A protein surface that mixes arginines and histidines with exposed nonpolar side chains sets a binder two tasks: it must cover the greasy parts while leaving the polar groups with partners or access to water. The site considered here, on an HD domain-containing protein, was such a surface, built from helices and an adjoining loop.

The target sequence was: MSTWARNTARRLLAAELPRRWAHTAGVARRAEHVARVLPAPDRDLLVAAAWLHDIGYAAELADTGLHPLDGARYLRRAGVQDRVCGLVAYHSGAAAVAELTGLAGALREFADNQGRLRDALWYCDMSTGPDGQPTTVQSRLAEIRQRRGPDDPVVRALALNGDERLAAVRRTHRLLRRAF

The starting design, a helical minibinder of 93 residues, was: MSSAEKEAVIRRLRNENIRYAHEHGLEGSEIAFKVEVLLQSLAEAIEEGEDPSAILELFRRAVAEAASSPSTSEEYVEFIRRVLEKLEEALGA

All structures and outcomes below were computed, and none was checked by experiment. Each mutant was made from, and compared with, the best design up to that point, called the baseline.

V37W, in the binder's second helix, ranked far lower than the starting design. Valine had rested against target L176 and F180, and tryptophan reached H173 and R177 as well. Farther away, however, binder H22 lost touch with target Q133, and binder E27 lost its backbone hydrogen bond to target H33. The bulky ring probably shifted the way the binder sat.

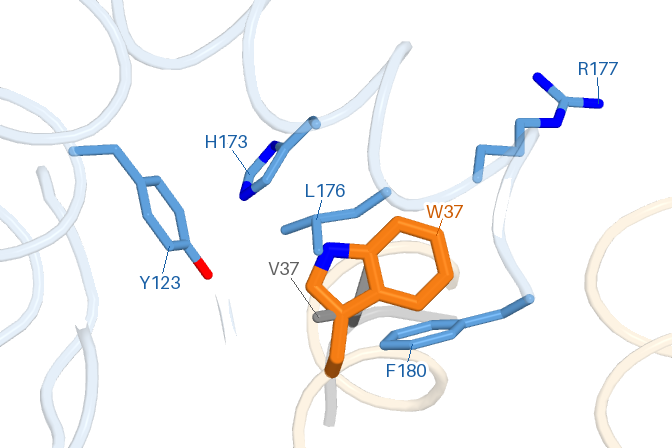
V37W is shown with target H173, L176, R177 and F180, with the old side chain in gray, the new one in orange and target residues in blue. In every panel, a dashed line is a polar contact in that particular model; only those that persist from model to model count as bonds in the text.

S29Q, in the loop between the binder's first two helices, left the ranking essentially unchanged. Both side chains only grazed target H33. Binder S41 gained a hydrogen bond to target R177 while binder H22 lost one to target Q133, and the starting design remained the baseline.

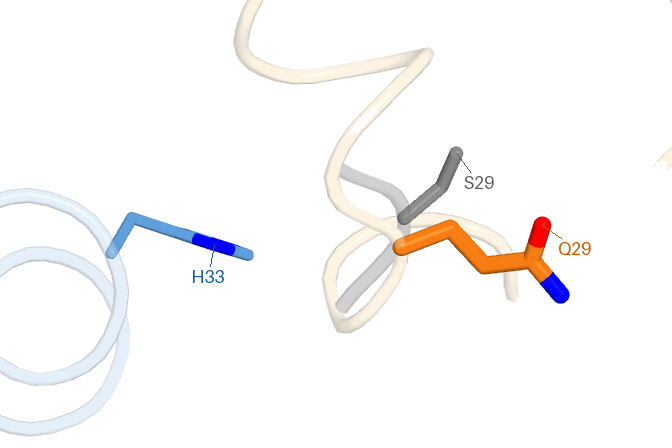
S29Q is shown beside target H33.

E30T, early in the second helix, ranked level with the baseline and was not kept. Glutamate had lain against target H33 and hydrogen-bonded to it, whereas threonine bonded to target R36. One polar contact may have substituted for another.

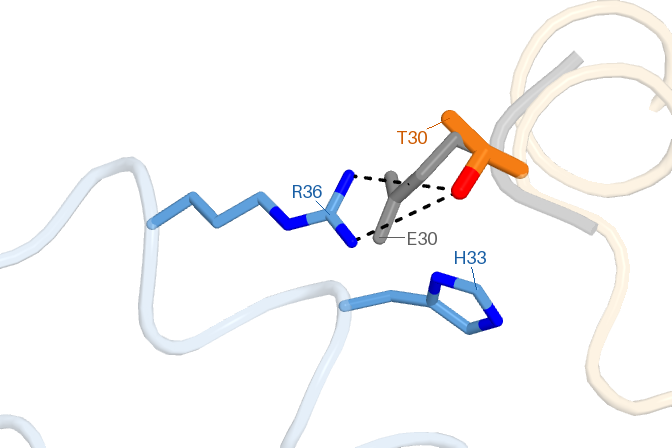
E30T appears with target H33 and R36.

With V37S, the modelled interface deteriorated sharply. Serine still met target F180 but no longer reached L176. A small hydroxyl side chain is a poor replacement for valine's branched hydrocarbon, and it probably left this nonpolar patch incompletely covered.

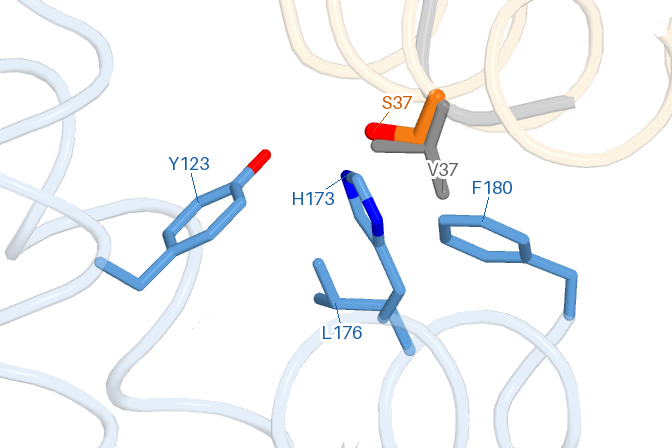
V37S is drawn with target Y123, H173, L176 and F180.

R61I, in the third helix, was computed to be neutral and was set aside. Neither residue made a lasting contact with the target, which may explain why exchanging a charge for a hydrocarbon mattered so little.

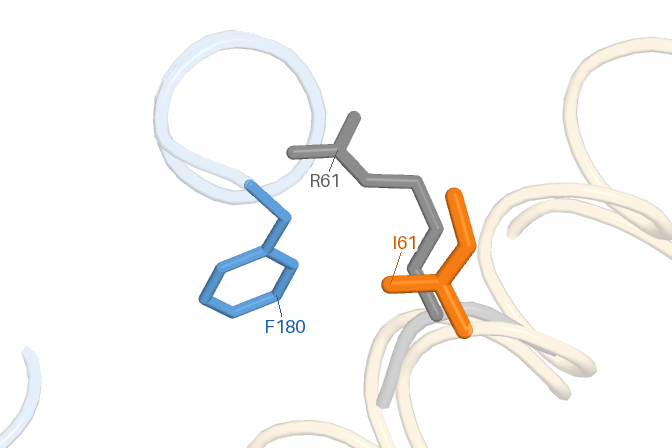
R61I is shown with target F180.

I18L, in the first helix, improved the modelled interface and became the baseline. Isoleucine had touched P134 in the target loop, and leucine extended that contact to T135. Binder E27 also settled against target P134, and binder V37 against target H173, although the hydrogen bond from binder H22 to target Q133 disappeared. Since these isomers are the same size, leucine's different branching probably suited the loop's contour better.

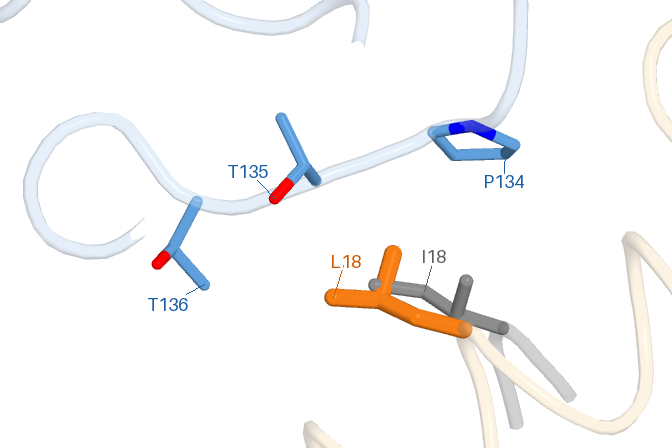
I18L appears beside target P134, T135 and T136.

E27F, in the binder loop, was predicted to bind more weakly than the I18L baseline. Phenylalanine preserved the backbone hydrogen bond to target H33 and the contact with target R29, but lost target P134. Binder I55 also parted from target R177. Beyond the lost packing, removing a negative charge beside an arginine may have been costly.

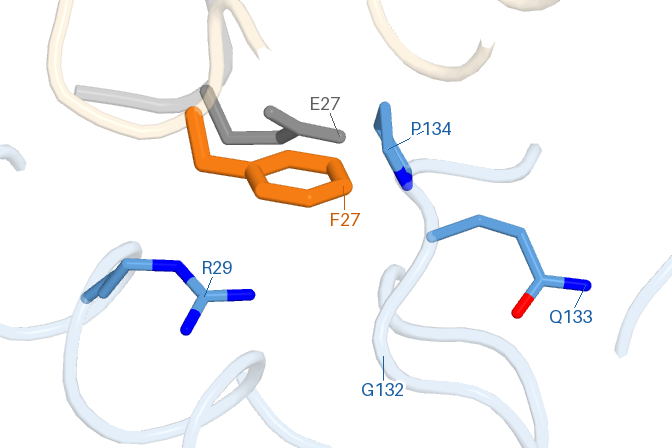
E27F is drawn with target R29, G132, Q133 and P134.

F33L, in the second helix, was computed to be strongly unfavorable. The phenyl ring had spanned target R30, H33 and L176, of which leucine retained only H33. Binder L38 lost target F180 too. Hydrophobicity alone seemed insufficient here, where a broad, flat ring could bridge two target helices.

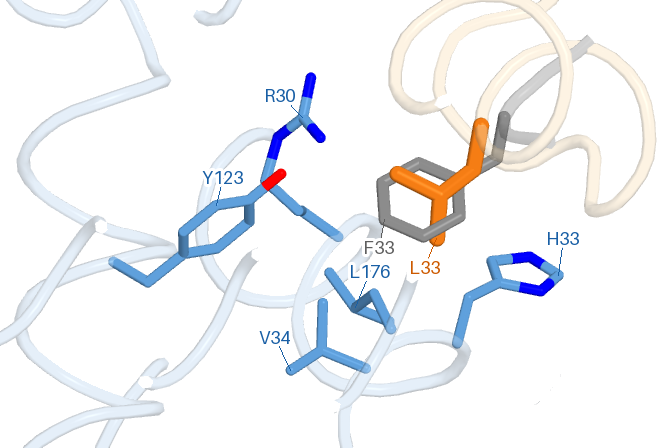
F33L is shown among target R30, H33, V34, Y123 and L176.

V37N ranked far worse than the baseline. Asparagine stayed against target L176 and F180 but gave up H173, and rearranged hydrogen bonds nearby did not compensate. Burying an amide against nonpolar groups strips away its water without supplying new partners. Together with tryptophan and serine, this suggested that the position needed a side chain both compact and nonpolar.

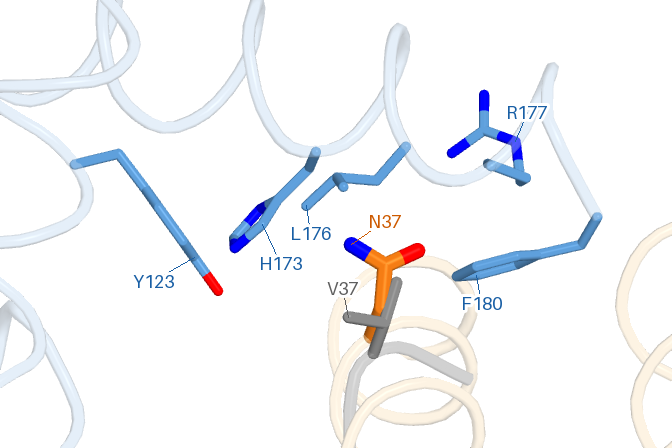
V37N appears with target H173, L176, R177 and F180.

A21V, in the first helix, ranked higher and joined I18L in the baseline. Neither alanine nor valine touched the target consistently, so direct contacts did not explain the gain. Elsewhere, binder F33 reached target Y123, binder L38 met target R177, and binder S41 switched its hydrogen bond from target H173 to R177. The larger side chain may have adjusted the packing between the binder's own helices.

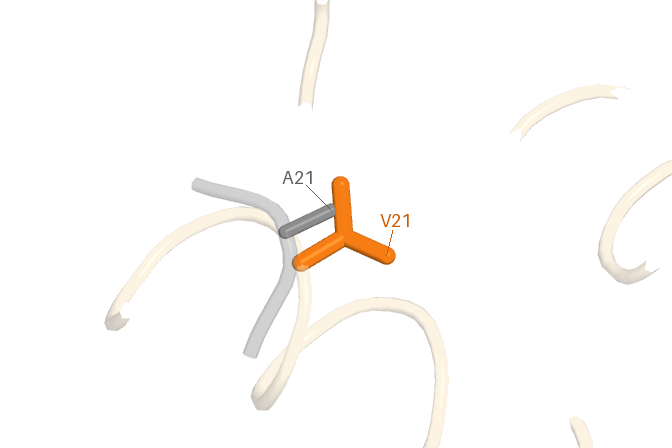
A21V is shown with no target residue close enough to be drawn.

E36D, in the second helix, made no appreciable difference to the ranking, so glutamate stayed. The shorter aspartate maintained the salt bridge to target R30, suggesting that either length could deliver the charge. Binder F33 lost target Y123, and binder L38 lost target R177 and F180, without evident cost.

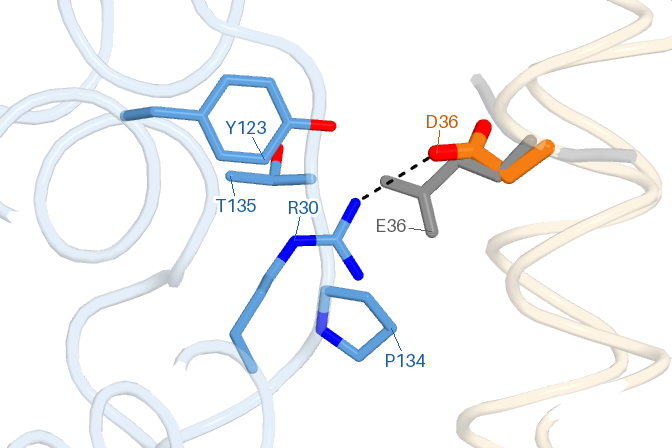
E36D is drawn with target R30, Y123, P134 and T135.

S29E ranked alongside the baseline and was not adopted. Like serine and glutamine, glutamate merely brushed target H33, and contacts elsewhere held steady. This loop position appeared too peripheral to distinguish among these polar residues.

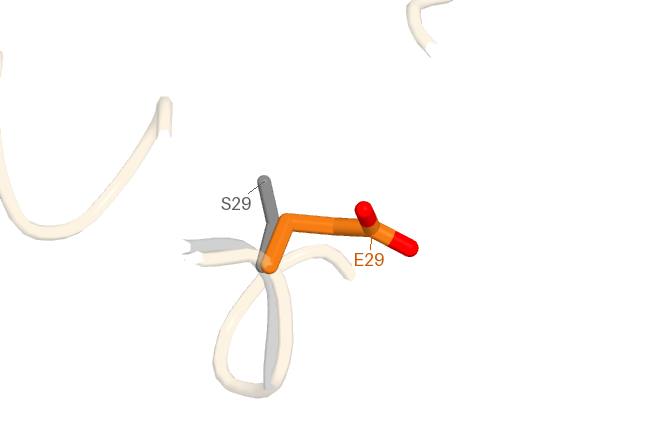
S29E appears without target residues, none being near enough to draw.

With L38E, in the second helix, the modelled interface neither improved nor deteriorated, and leucine was retained. Leucine had lain against target R177 and F180, while glutamate scarcely reached F180 and formed no salt bridge. Binder F33 picked up target F180 while releasing target R30, perhaps making up for the lost coverage.

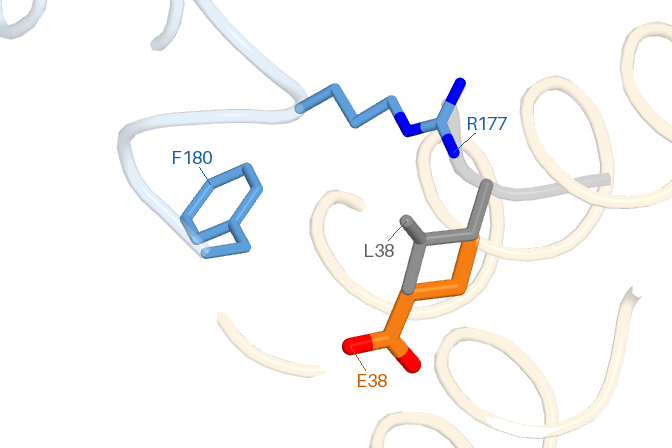
L38E is shown beside target R177 and F180.

S41E, a turn farther along that helix, was computed to be unfavorable. Serine had hydrogen-bonded to target R177; glutamate formed a salt bridge with it and also touched target H173. However, binder L38 lost target R177 and binder L58 lost target F180. The longer, charged side chain may have disturbed neighboring packing more than its salt bridge could repay.

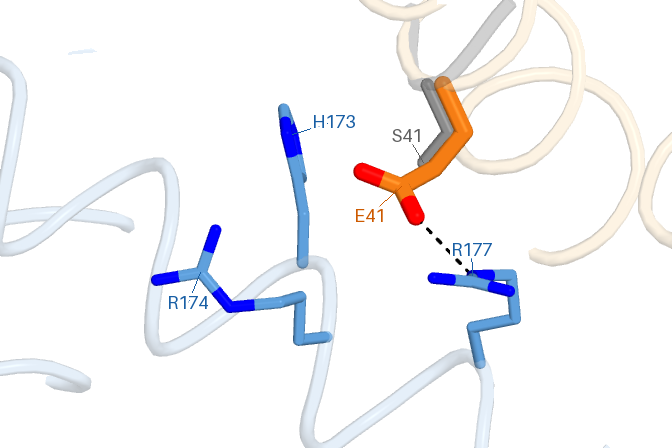
S41E is drawn with target H173, R174 and R177.

L58I, in the third helix, ranked about the same as the baseline, which was kept. Leucine had rested on target R177 and F180, whereas isoleucine only skimmed them. Those contacts apparently contributed little.

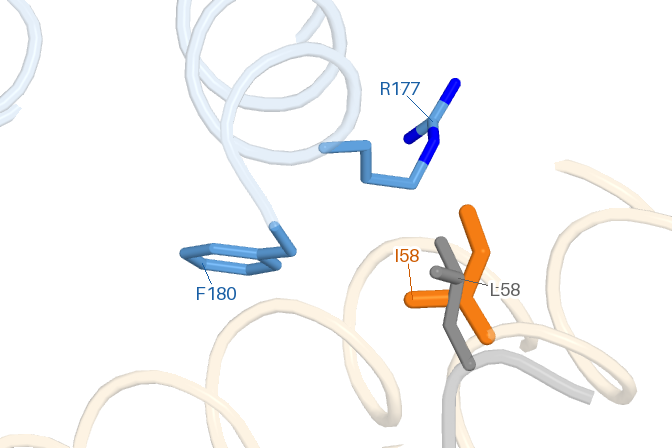
L58I appears with target R177 and F180.

L58K had no clear effect on predicted binding and was not carried forward. Lysine kept target F180, plausibly through its hydrocarbon stem, but lost the like-charged R177. Binder E44 gained a salt bridge to that arginine while binder L38 lost its target contacts, so gains and losses may have balanced.

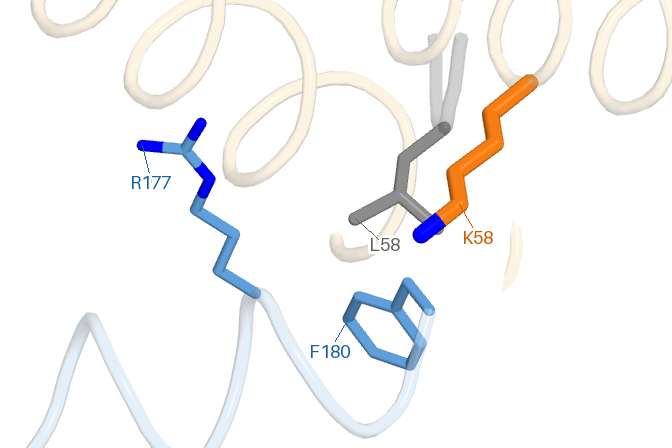
L58K is shown with target R177 and F180.

R14A, in the first helix, was predicted to bind more tightly and entered the baseline. Arginine had leaned on target T136, while alanine made no persistent target contact. Binder L18 and Q40 now met T136 instead, and binder R11 hydrogen-bonded to target Q138. Removing a long, positive side chain near an arginine-rich surface may have relieved crowding or repulsion and let its neighbors approach.

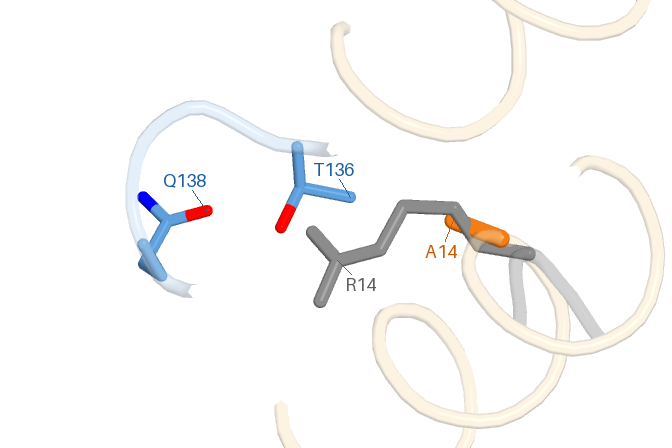
R14A is drawn beside target T136 and Q138.

The best design combined I18L, A21V and R14A. It ranked far higher than the start, and its interface was predicted with confidence.

Its sequence was: MSSAEKEAVIRRLANENLRYVHEHGLEGSEIAFKVEVLLQSLAEAIEEGEDPSAILELFRRAVAEAASSPSTSEEYVEFIRRVLEKLEEALGA

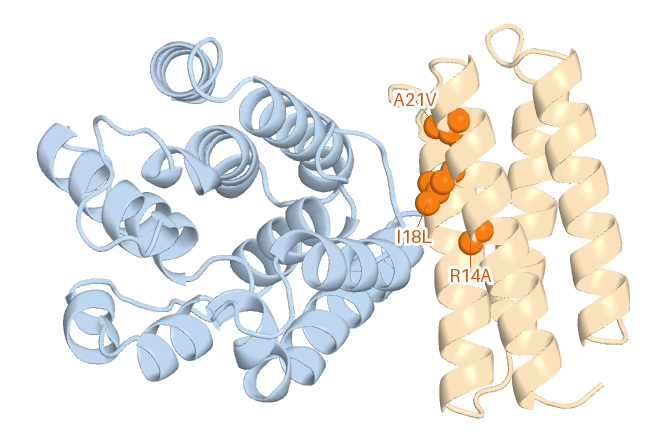
The final complex is shown with the target in pale blue, the binder in pale orange and the side chains changed by R14A, I18L and A21V as orange spheres.

For this target, the predictions favored a nonpolar center on the binder's second helix: an aromatic F33 against target H33, Y123 and L176, and a compact V37 against target H173, L176 and F180. On the first helix, they favored leucine at position 18 along target P134 to T136, a small residue at 14, and valine at 21, which probably acted indirectly.

Around that center, the preferred design placed polar groups against the target's arginines: binder E27 beside target R29, an acid at binder position 36 paired with target R30, and the small binder S41 hydrogen-bonded to target R177. Binder E47 and E48 also formed salt bridges with target R170, though no mutation tested them. Binder positions 29, 30, 38, 58 and 61 tolerated the mutations tried. The predictions argued most strongly against a bulky or polar residue at binder position 37 and against trading the ring at 33 for leucine, and also against phenylalanine at 27 and glutamate at 41.